# Mutations in a nanobody against a glycosyltransferase subfamily 4-like protein

The target is the glycosyltransferase subfamily 4-like N-terminal domain-containing protein from an Acidobacteriota bacterium.

Target sequence: MKPCVLHLVDSFHQGGTERQALQLVRLLHEAGEYRVRMACLSGEGALRYEAERLELGEIPGFPLKSFYDANAVKQLRRLVHFIRAEEIELIHTHDFYTNIFGMTAAKLARTRHEKSSPFITDWIRRA

Starting nanobody, numbered sequentially along the chain: EVQLVESGGGLVQPGGSLRLSCAASGRTDSGVQMGWYRQAPGKGRELVAGIWTIVGVTGYADSVKGRFTISRDNAKNTLYLQMNSLRPEDTAVYYCAFITLSDEKDNIRDFRYWGQGTLVTVSS

Co-folded model of the target and the binder:
């Protein structure tokens, strides 16, 4: 039974972090030990097409206008729902804002399931 | 339900300091964010500083960066705002906000709670 891993990226703009995240996702997908999904805070950026060509499934966006407004909490709620609905077991965040969002969402998603299944792990914030 | 009680406001000269406190009580275990907002006469309420409570990350409005510090005592569910180098334009009613995200059988809901406000007057 393969664990489902979510990779949460800030955007798909061509940067070192974004390119490294996409390379890791591709390698994990090709290795076949994980079911791999992606999500983003912003769906913008030239690397979007490369991510879509991996055919991992829909890449949902959680767009932020401000980090501390009502919309940010709404997007957090949407992320928690996505993690539960897709039975995400592991979350890999690739930058500062995704680390905050991913860790918070993973913790909240676990509070619904008092048993270890589904299990959600906050992981690795550096690229 | 969450109740918030602010304190620490007052009259201070420019360049002075104040420390605001916000004690949160009630069902605080579902908190995801706390913050300080302010409302000057004739203006809307604006964010001053916020904290994501689970990860402890803070943020500030540009107008207060380097002068104000938000902090939290996790054991007491108390939020602080240390205000240094105060200016007349910092004069406002300061409000504490507490945001929860609760789960009720697949119905995830967010709630925002406000305190009553505490007046800060910076007078030259």
């Amino acid at each position: 039974m393969k664990p489902c891993v979510l990779h949460l990226v800030d955007s798909f703009h061509q940067g070192g972090t974004e390119r490294q995240a996409l390379q890791l996702v591709r390698l994990l997908h090709e290795a076949g030990e994980y079911r791999v999904r992606m999500a983003c805070l912003s769906g913008e950026g030239a690397l979007r097409y490369e991510a879509e060509r991996l055919e991992l499934g829909e890449i949902p966006g959680f767009p932020l206008k401000s980090f501390y407004d009502a919309n940010a909490v709404k997007q957090l709620r949407r992320l928690v729902h996505f993690i539960r609905a897709e039975e995400i077991e592991l979350i890999h965040t690739h930058d500062f804002y995704t680390n905050i969002f991913g860790m918070t969402a993973a913790k909240l998603a676990r509070t619904r399931h008092e048993k270890s299944s589904p299990f959600i792990t906050d992981w690795i914030r550096r690229a | 339900e969450v109740q918030l009680v602010e304190s620490g406001g007052g009259l201070v000269q420019p360049g002075g300091s104040l420390r605001l406190s916000c004690a949160a009580s009630g069902r605080t275990d579902s908190g995801v964010q706390m913050g300080w907002y302010r409302q000057a006469p004739g203006k809307g309420r604006e964010l001053v500083a916020g904290i994501w409570t689970i990860v402890g990350v803070t943020g500030y409005a540009d107008s207060v960066k380097g002068r104000f510090t938000i902090s939290r005592d996790n054991a007491k569910n108390t939020l602080y705002l240390q205000m240094n180098s105060l200016r007349p334009e910092d004069t406002a009613v300061y409000y504490c906000a507490f945001i929860t995200l609760s789960d009720e059988k697949d119905n995830i809901r967010d709630f925002r709670y406000w305190g009553q406000g505490t007046l800060v007057t910076v007078s030259s």

All structures and mutation effects described here are computed predictions, not experimental measurements.

## Q33->L/D106->G

Binder Q33, in CDR1, rests against target Y68, while binder D106, in CDR3, has no stable partner. The variant is predicted to bind far less strongly and is dropped. It cannot be placed reliably on the target, so contacts do not explain the loss.

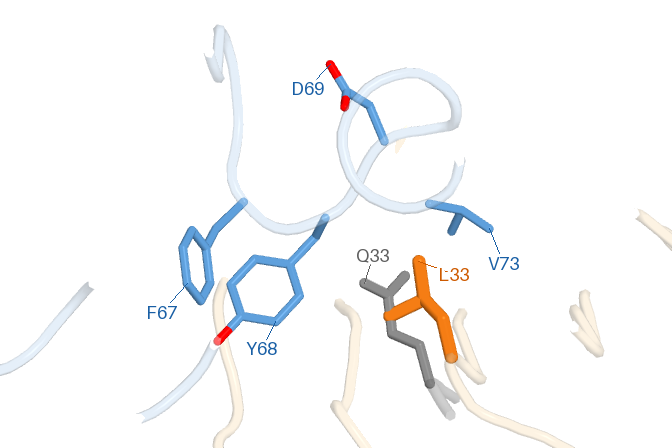
Q33->L with target F67, Y68, D69 and V73; the old side chain is gray, the new one orange and the target residues blue. Dashes in these pictures mark polar contacts in a single prediction; the discussion ignores those that don't recur across predictions.

## V57->S/R112->E

Binder V57, in CDR2, contacts target I100 and hydrogen-bonds through its backbone to target Y68. Binder R112, in CDR3, grazes target Y68, D69 and A70. The prediction flags a possible affinity gain, and this candidate becomes the best design so far.

S57 keeps both partners, E112 lies near target A70 and K74, and binder Q33 gains a hydrogen bond to the target D69 backbone. Serine may suit the polar groups of Y68, and glutamate may complement the positive K74, but neither mutation is tested alone.

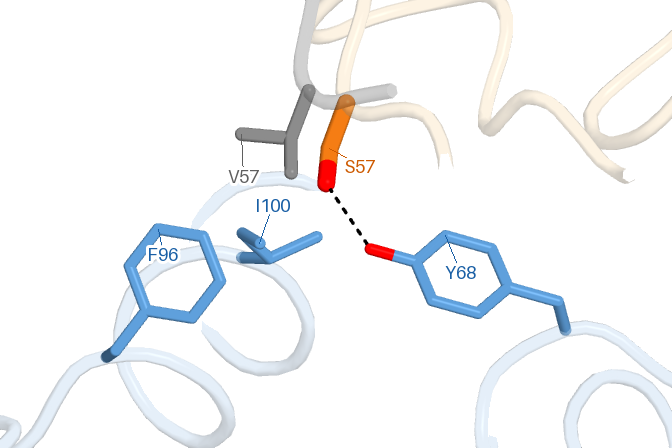
V57->S with target Y68, F96 and I100.

## G59->L/L101->F

Binder G59, in CDR2, lightly touches target Y68, and binder L101, in CDR3, sits against target V73, L76, R77 and L108. In the model, the pair appears to compromise binding and is not kept. L59 reaches target F67 and Y68, but F101 loses target R77, and binder Q33 loses its bond to target D69. The added bulk may shift the binder.

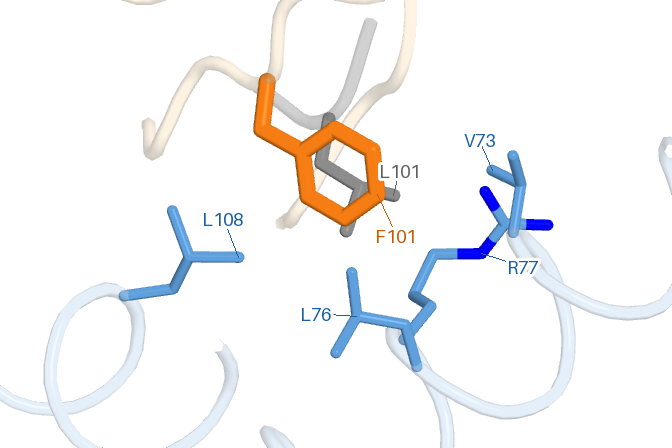
L101->F with target V73, L76, R77 and L108.

## D103->Y/E112->D

Binder D103, in CDR3, forms salt bridges with target R84 and R112, while binder E112 skims target A70 and K74. Compared with the best design so far, this candidate is predicted to reduce affinity sharply and is discarded. Y103 still meets both arginines but cannot balance their charge, and D112 has no lasting contact. The lost salt bridges are a plausible cause, though either mutation could contribute.

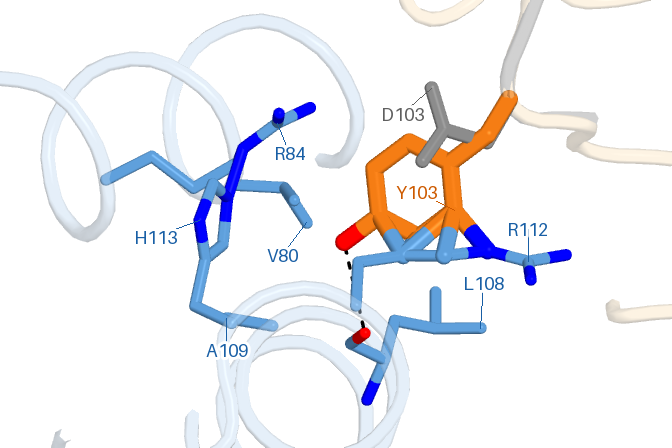
D103->Y with target V80, R84, L108, A109, R112 and H113.

## G59->T

Binder G59, at the edge of target Y68, now changes alone. The variant is expected to bind less strongly, so glycine stays. T59 contacts Y68, but binder T58 loses its backbone hydrogen bond to that residue, and binder W52 loses target L76. A side chain here may disturb how CDR2 fits around the tyrosine.

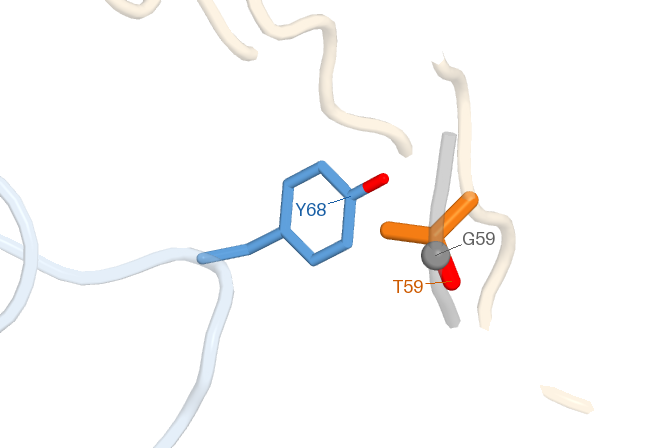
G59->T with target Y68.

## G59->W/D103->F

Aromatic residues replace binder G59, beside target Y68, and binder D103, which pairs with target R84 and R112. The calculation flags a possible affinity loss, and neither is retained. W59 lies against Y68, and F103 against target V80, R84 and L108. The extra nonpolar contact may not offset crowding at 59 or the missing salt bridges.

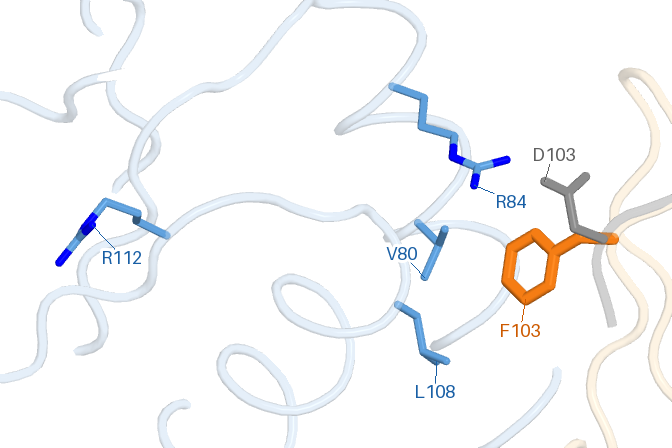
D103->F with target V80, R84, L108 and R112.

## G50->N/L101->V

Binder G50, in CDR2, grazes target Y68, and binder L101 contacts target V73, L76, R77 and L108. As modelled, the pair appears to compromise binding severely and is dropped. No reliable complex emerges, so crowding near Y68 and lost reach at 101 remain conjectures.

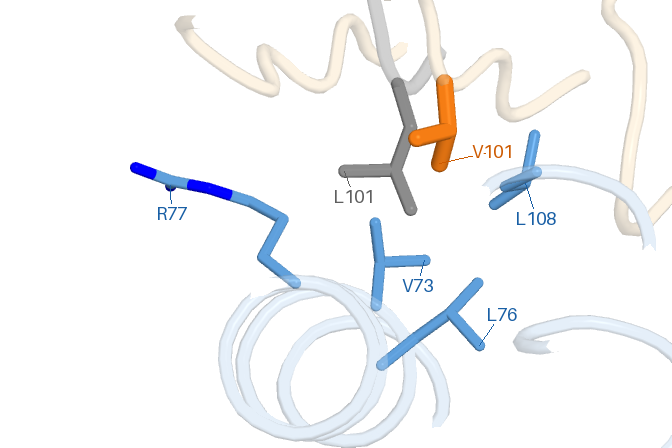
L101->V with target V73, L76, R77 and L108.

## T58->L

Binder T58, in CDR2, hydrogen-bonds to target Y68 through its backbone. The mutation is predicted to roughly preserve affinity, and the best design so far is unchanged. L58 keeps the bond, which probably depends little on the side chain. New links from the binder S57 backbone to Y68 and from binder D106 to target R84 bring no evident benefit.

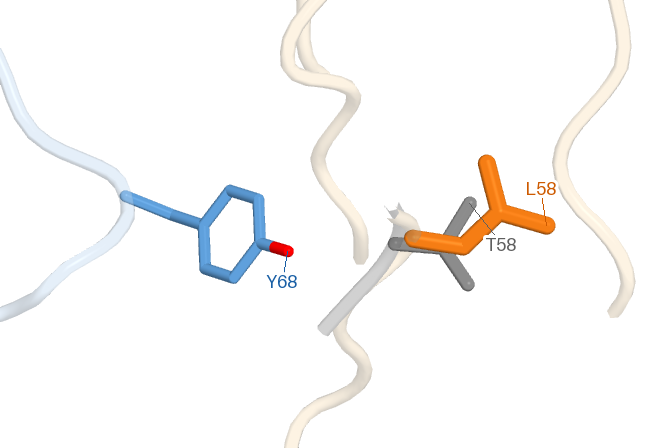
T58->L with target Y68.

## L101->V/R109->D

Binder L101 lies against target V73, L76, R77 and L108, while binder R109, also in CDR3, only brushes R77. This candidate is predicted to bind less strongly and is set aside. V101 retains just faint contact with V73 and L108, and D109 forms no salt bridge with R77. Valine may be too short for this patch, although its effect is not isolated.

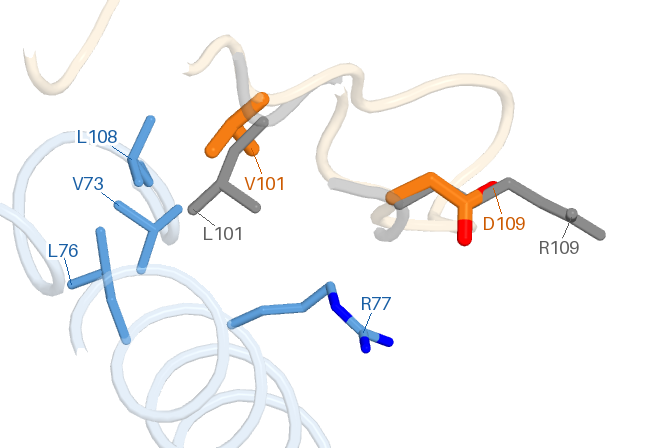
L101->V/R109->D with target V73, L76, R77 and L108.

## I51->W/I108->K

Binder I51, in CDR2, has marginal contact with target Y68, and binder I108, in CDR3, rests on target R77, V80 and R84. The prediction flags a possible large affinity loss, and the pair is rejected. The binding geometry is uncertain. Lysine may be repelled by the two arginines, or tryptophan may distort CDR2.

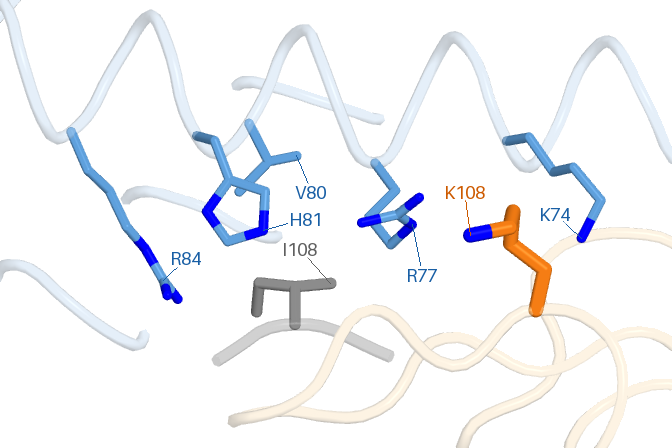
I108->K, with the variant laid onto the earlier design's pose, beside target K74, R77, V80, H81 and R84.

## I108->A

Binder I108, which spans R77, V80 and R84 on a target helix, is shortened alone. In the model, this appears to compromise binding, so isoleucine stays. A108 scarcely reaches R77, and binder Q33 and W52 both lose target V73. A larger nonpolar side chain is probably needed to cover V80 and the arginine stems.

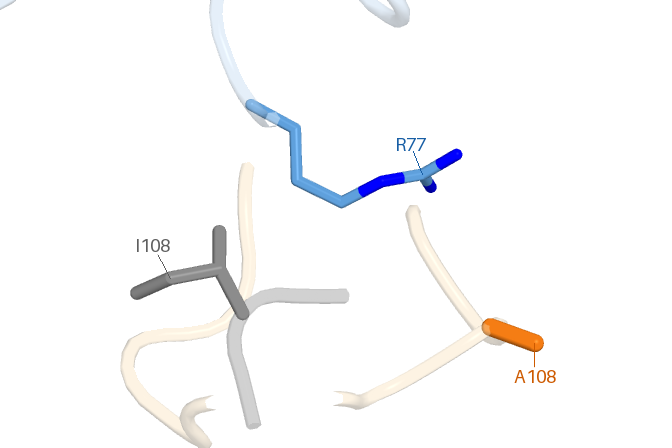
I108->A, with the old binder laid onto the new pose, beside target R77.

## I99->T/I108->V

Binder I99, in CDR3, contacts target A70 and V73, and binder I108 contacts target R77, V80 and R84. Relative to the best design so far, the pair is predicted to reduce affinity and is not kept. T99 retains only V73. V108 keeps R77 and adds a backbone hydrogen bond to target H81, but loses V80 and R84. Reduced nonpolar coverage at either site could be responsible.

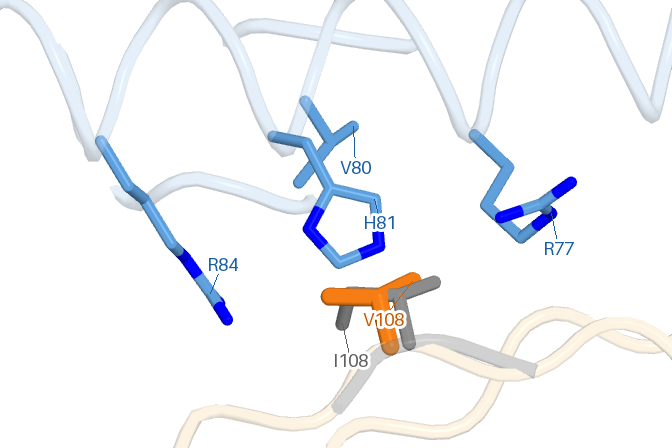
I108->V with target R77, V80, H81 and R84.

## Q33->L

Binder Q33 contacts target Y68, D69 and V73 and hydrogen-bonds to the backbone of the first two. The variant is predicted to bind more strongly and becomes the best design so far. L33 keeps all three neighbors without the hydrogen bonds, suggesting that nonpolar fit matters more here. The same mutation fares very differently when paired with D106->G in the starting design.

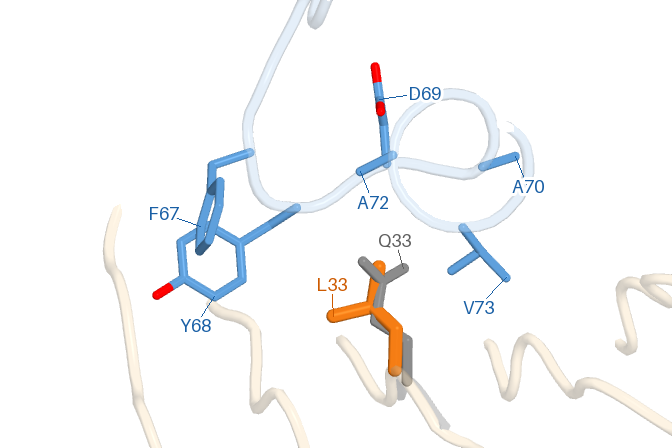
Q33->L with target F67, Y68, D69, A70, A72 and V73.

## T58->I/R109->Y

The backbone of binder T58 bonds to target Y68, and binder R109 grazes target R77. The calculation suggests little change in affinity, and the pair is not adopted. I58 loses the bond, and both new residues touch their partners only lightly, consistent with peripheral roles.

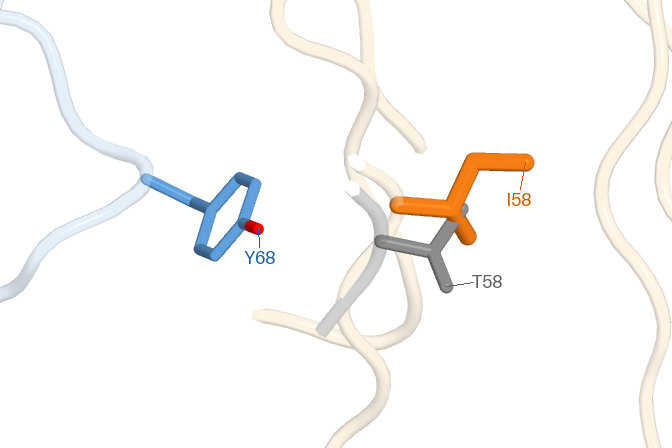
T58->I with target Y68.

## L33->G/D110->N

Binder L33 sits against target Y68, D69 and V73, while binder D110, in CDR3, forms salt bridges with target K74 and R77. As modelled, the pair appears to compromise binding greatly and is discarded. There is no dependable structure to inspect. Removing the leucine side chain, the negative charge or both could account for the loss.

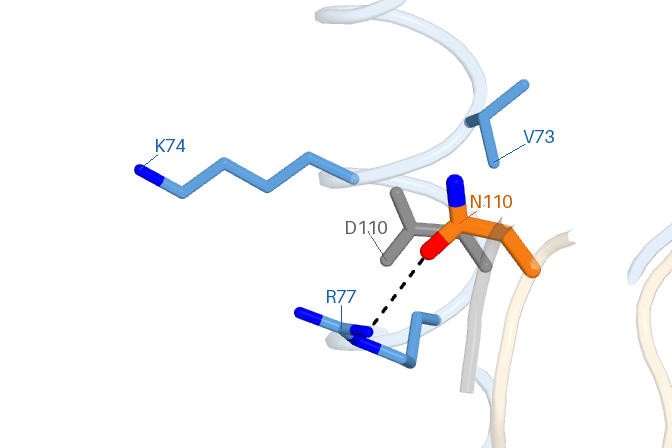
D110->N with target V73, K74 and R77.

## D106->G

Binder D106 now forms a salt bridge with target R84. Against the best design so far, the mutation is predicted to leave affinity about the same, and aspartate stays. G106 hardly contacts R84, so the bridge seems dispensable. This candidate carries both mutations of the first, suggesting that their effect depends on the background, which now includes binder S57 and E112.

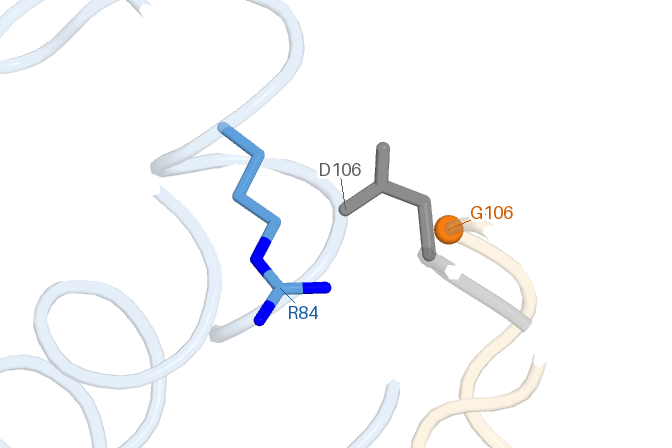
D106->G with target R84.

## T58->L/E112->F

Binder T58 makes its backbone bond to target Y68, and binder E112 skims target A70. The variant is expected to bind less strongly and is dropped. L58 loses the bond, and F112 settles on A70 while binder I99 loses that contact. Because T58->L alone is about neutral in an earlier background, E112->F is the likelier cause.

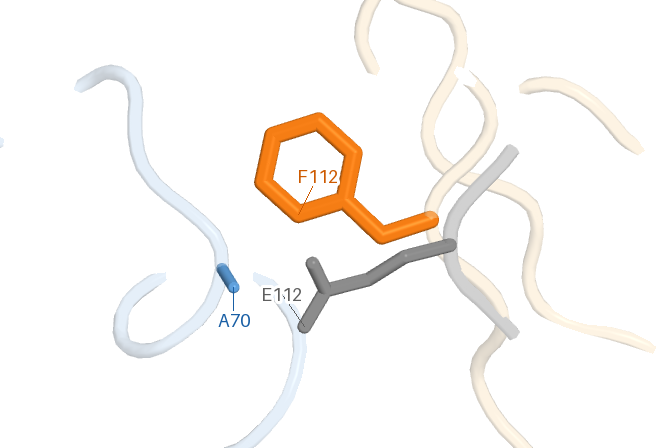
E112->F with target A70.

## G56->D/I99->F

Binder G56, in CDR2, has no consistent target contact, and binder I99 touches target A70 and V73. In the model, the pair appears to boost binding and is carried forward. D56 also lacks a partner, whereas F99 keeps both contacts and adds target D69. Binder V32 gains target L76, while binder G59 loses a backbone bond to target Y68. The broader ring may cover the target better, but its contribution cannot be separated from that of D56.

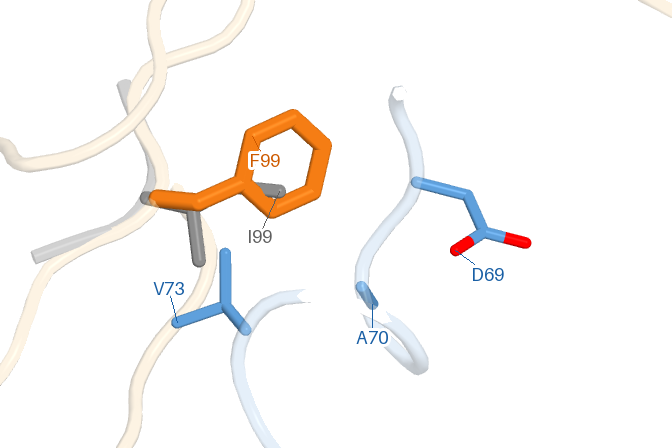
I99->F with target D69, A70 and V73.

## Q33->L/G56->D/V57->S/I99->F/R112->E

The overall best design combines these mutations. It has a confidently modelled interface and is predicted to bind far better than the starting nanobody.

Final sequence: EVQLVESGGGLVQPGGSLRLSCAASGRTDSGVLMGWYRQAPGKGRELVAGIWTIVDSTGYADSVKGRFTISRDNAKNTLYLQMNSLRPEDTAVYYCAFFTLSDEKDNIRDFEYWGQGTLVTVSS

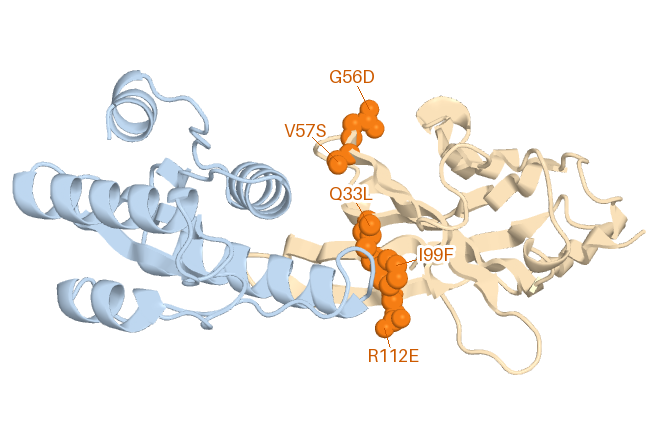
The final complex, with the target pale blue, the binder pale orange and side chains that differ from the start as orange spheres.

The predictions favor nonpolar coverage of the target's F67–D69 loop and adjoining helix, supplied by binder V32, L33, W52 and F99. Framework residues help hold target Y68: binder L47 lies against it, and binder Y37 bonds to its backbone. Binder L101 and I108 extend the coverage toward target V80, where medium-sized aliphatic side chains fare best. Binder I54, V55 and the small, polar S57 meet the target helix spanning I100 to L108.

Acidic residues are favored opposite the target's arginines, with binder D103 facing R84 and binder D110 facing R77. Binder positions 58, 106 and 109 appear more tolerant.

The predictions disfavor adding a side chain at binder G59 or shrinking binder I108. On the evidence of paired mutations only, they also disfavor resizing binder L101, neutralizing D103 or D110, and placing phenylalanine at 112. A new contact is best judged alongside the neighboring contacts it displaces.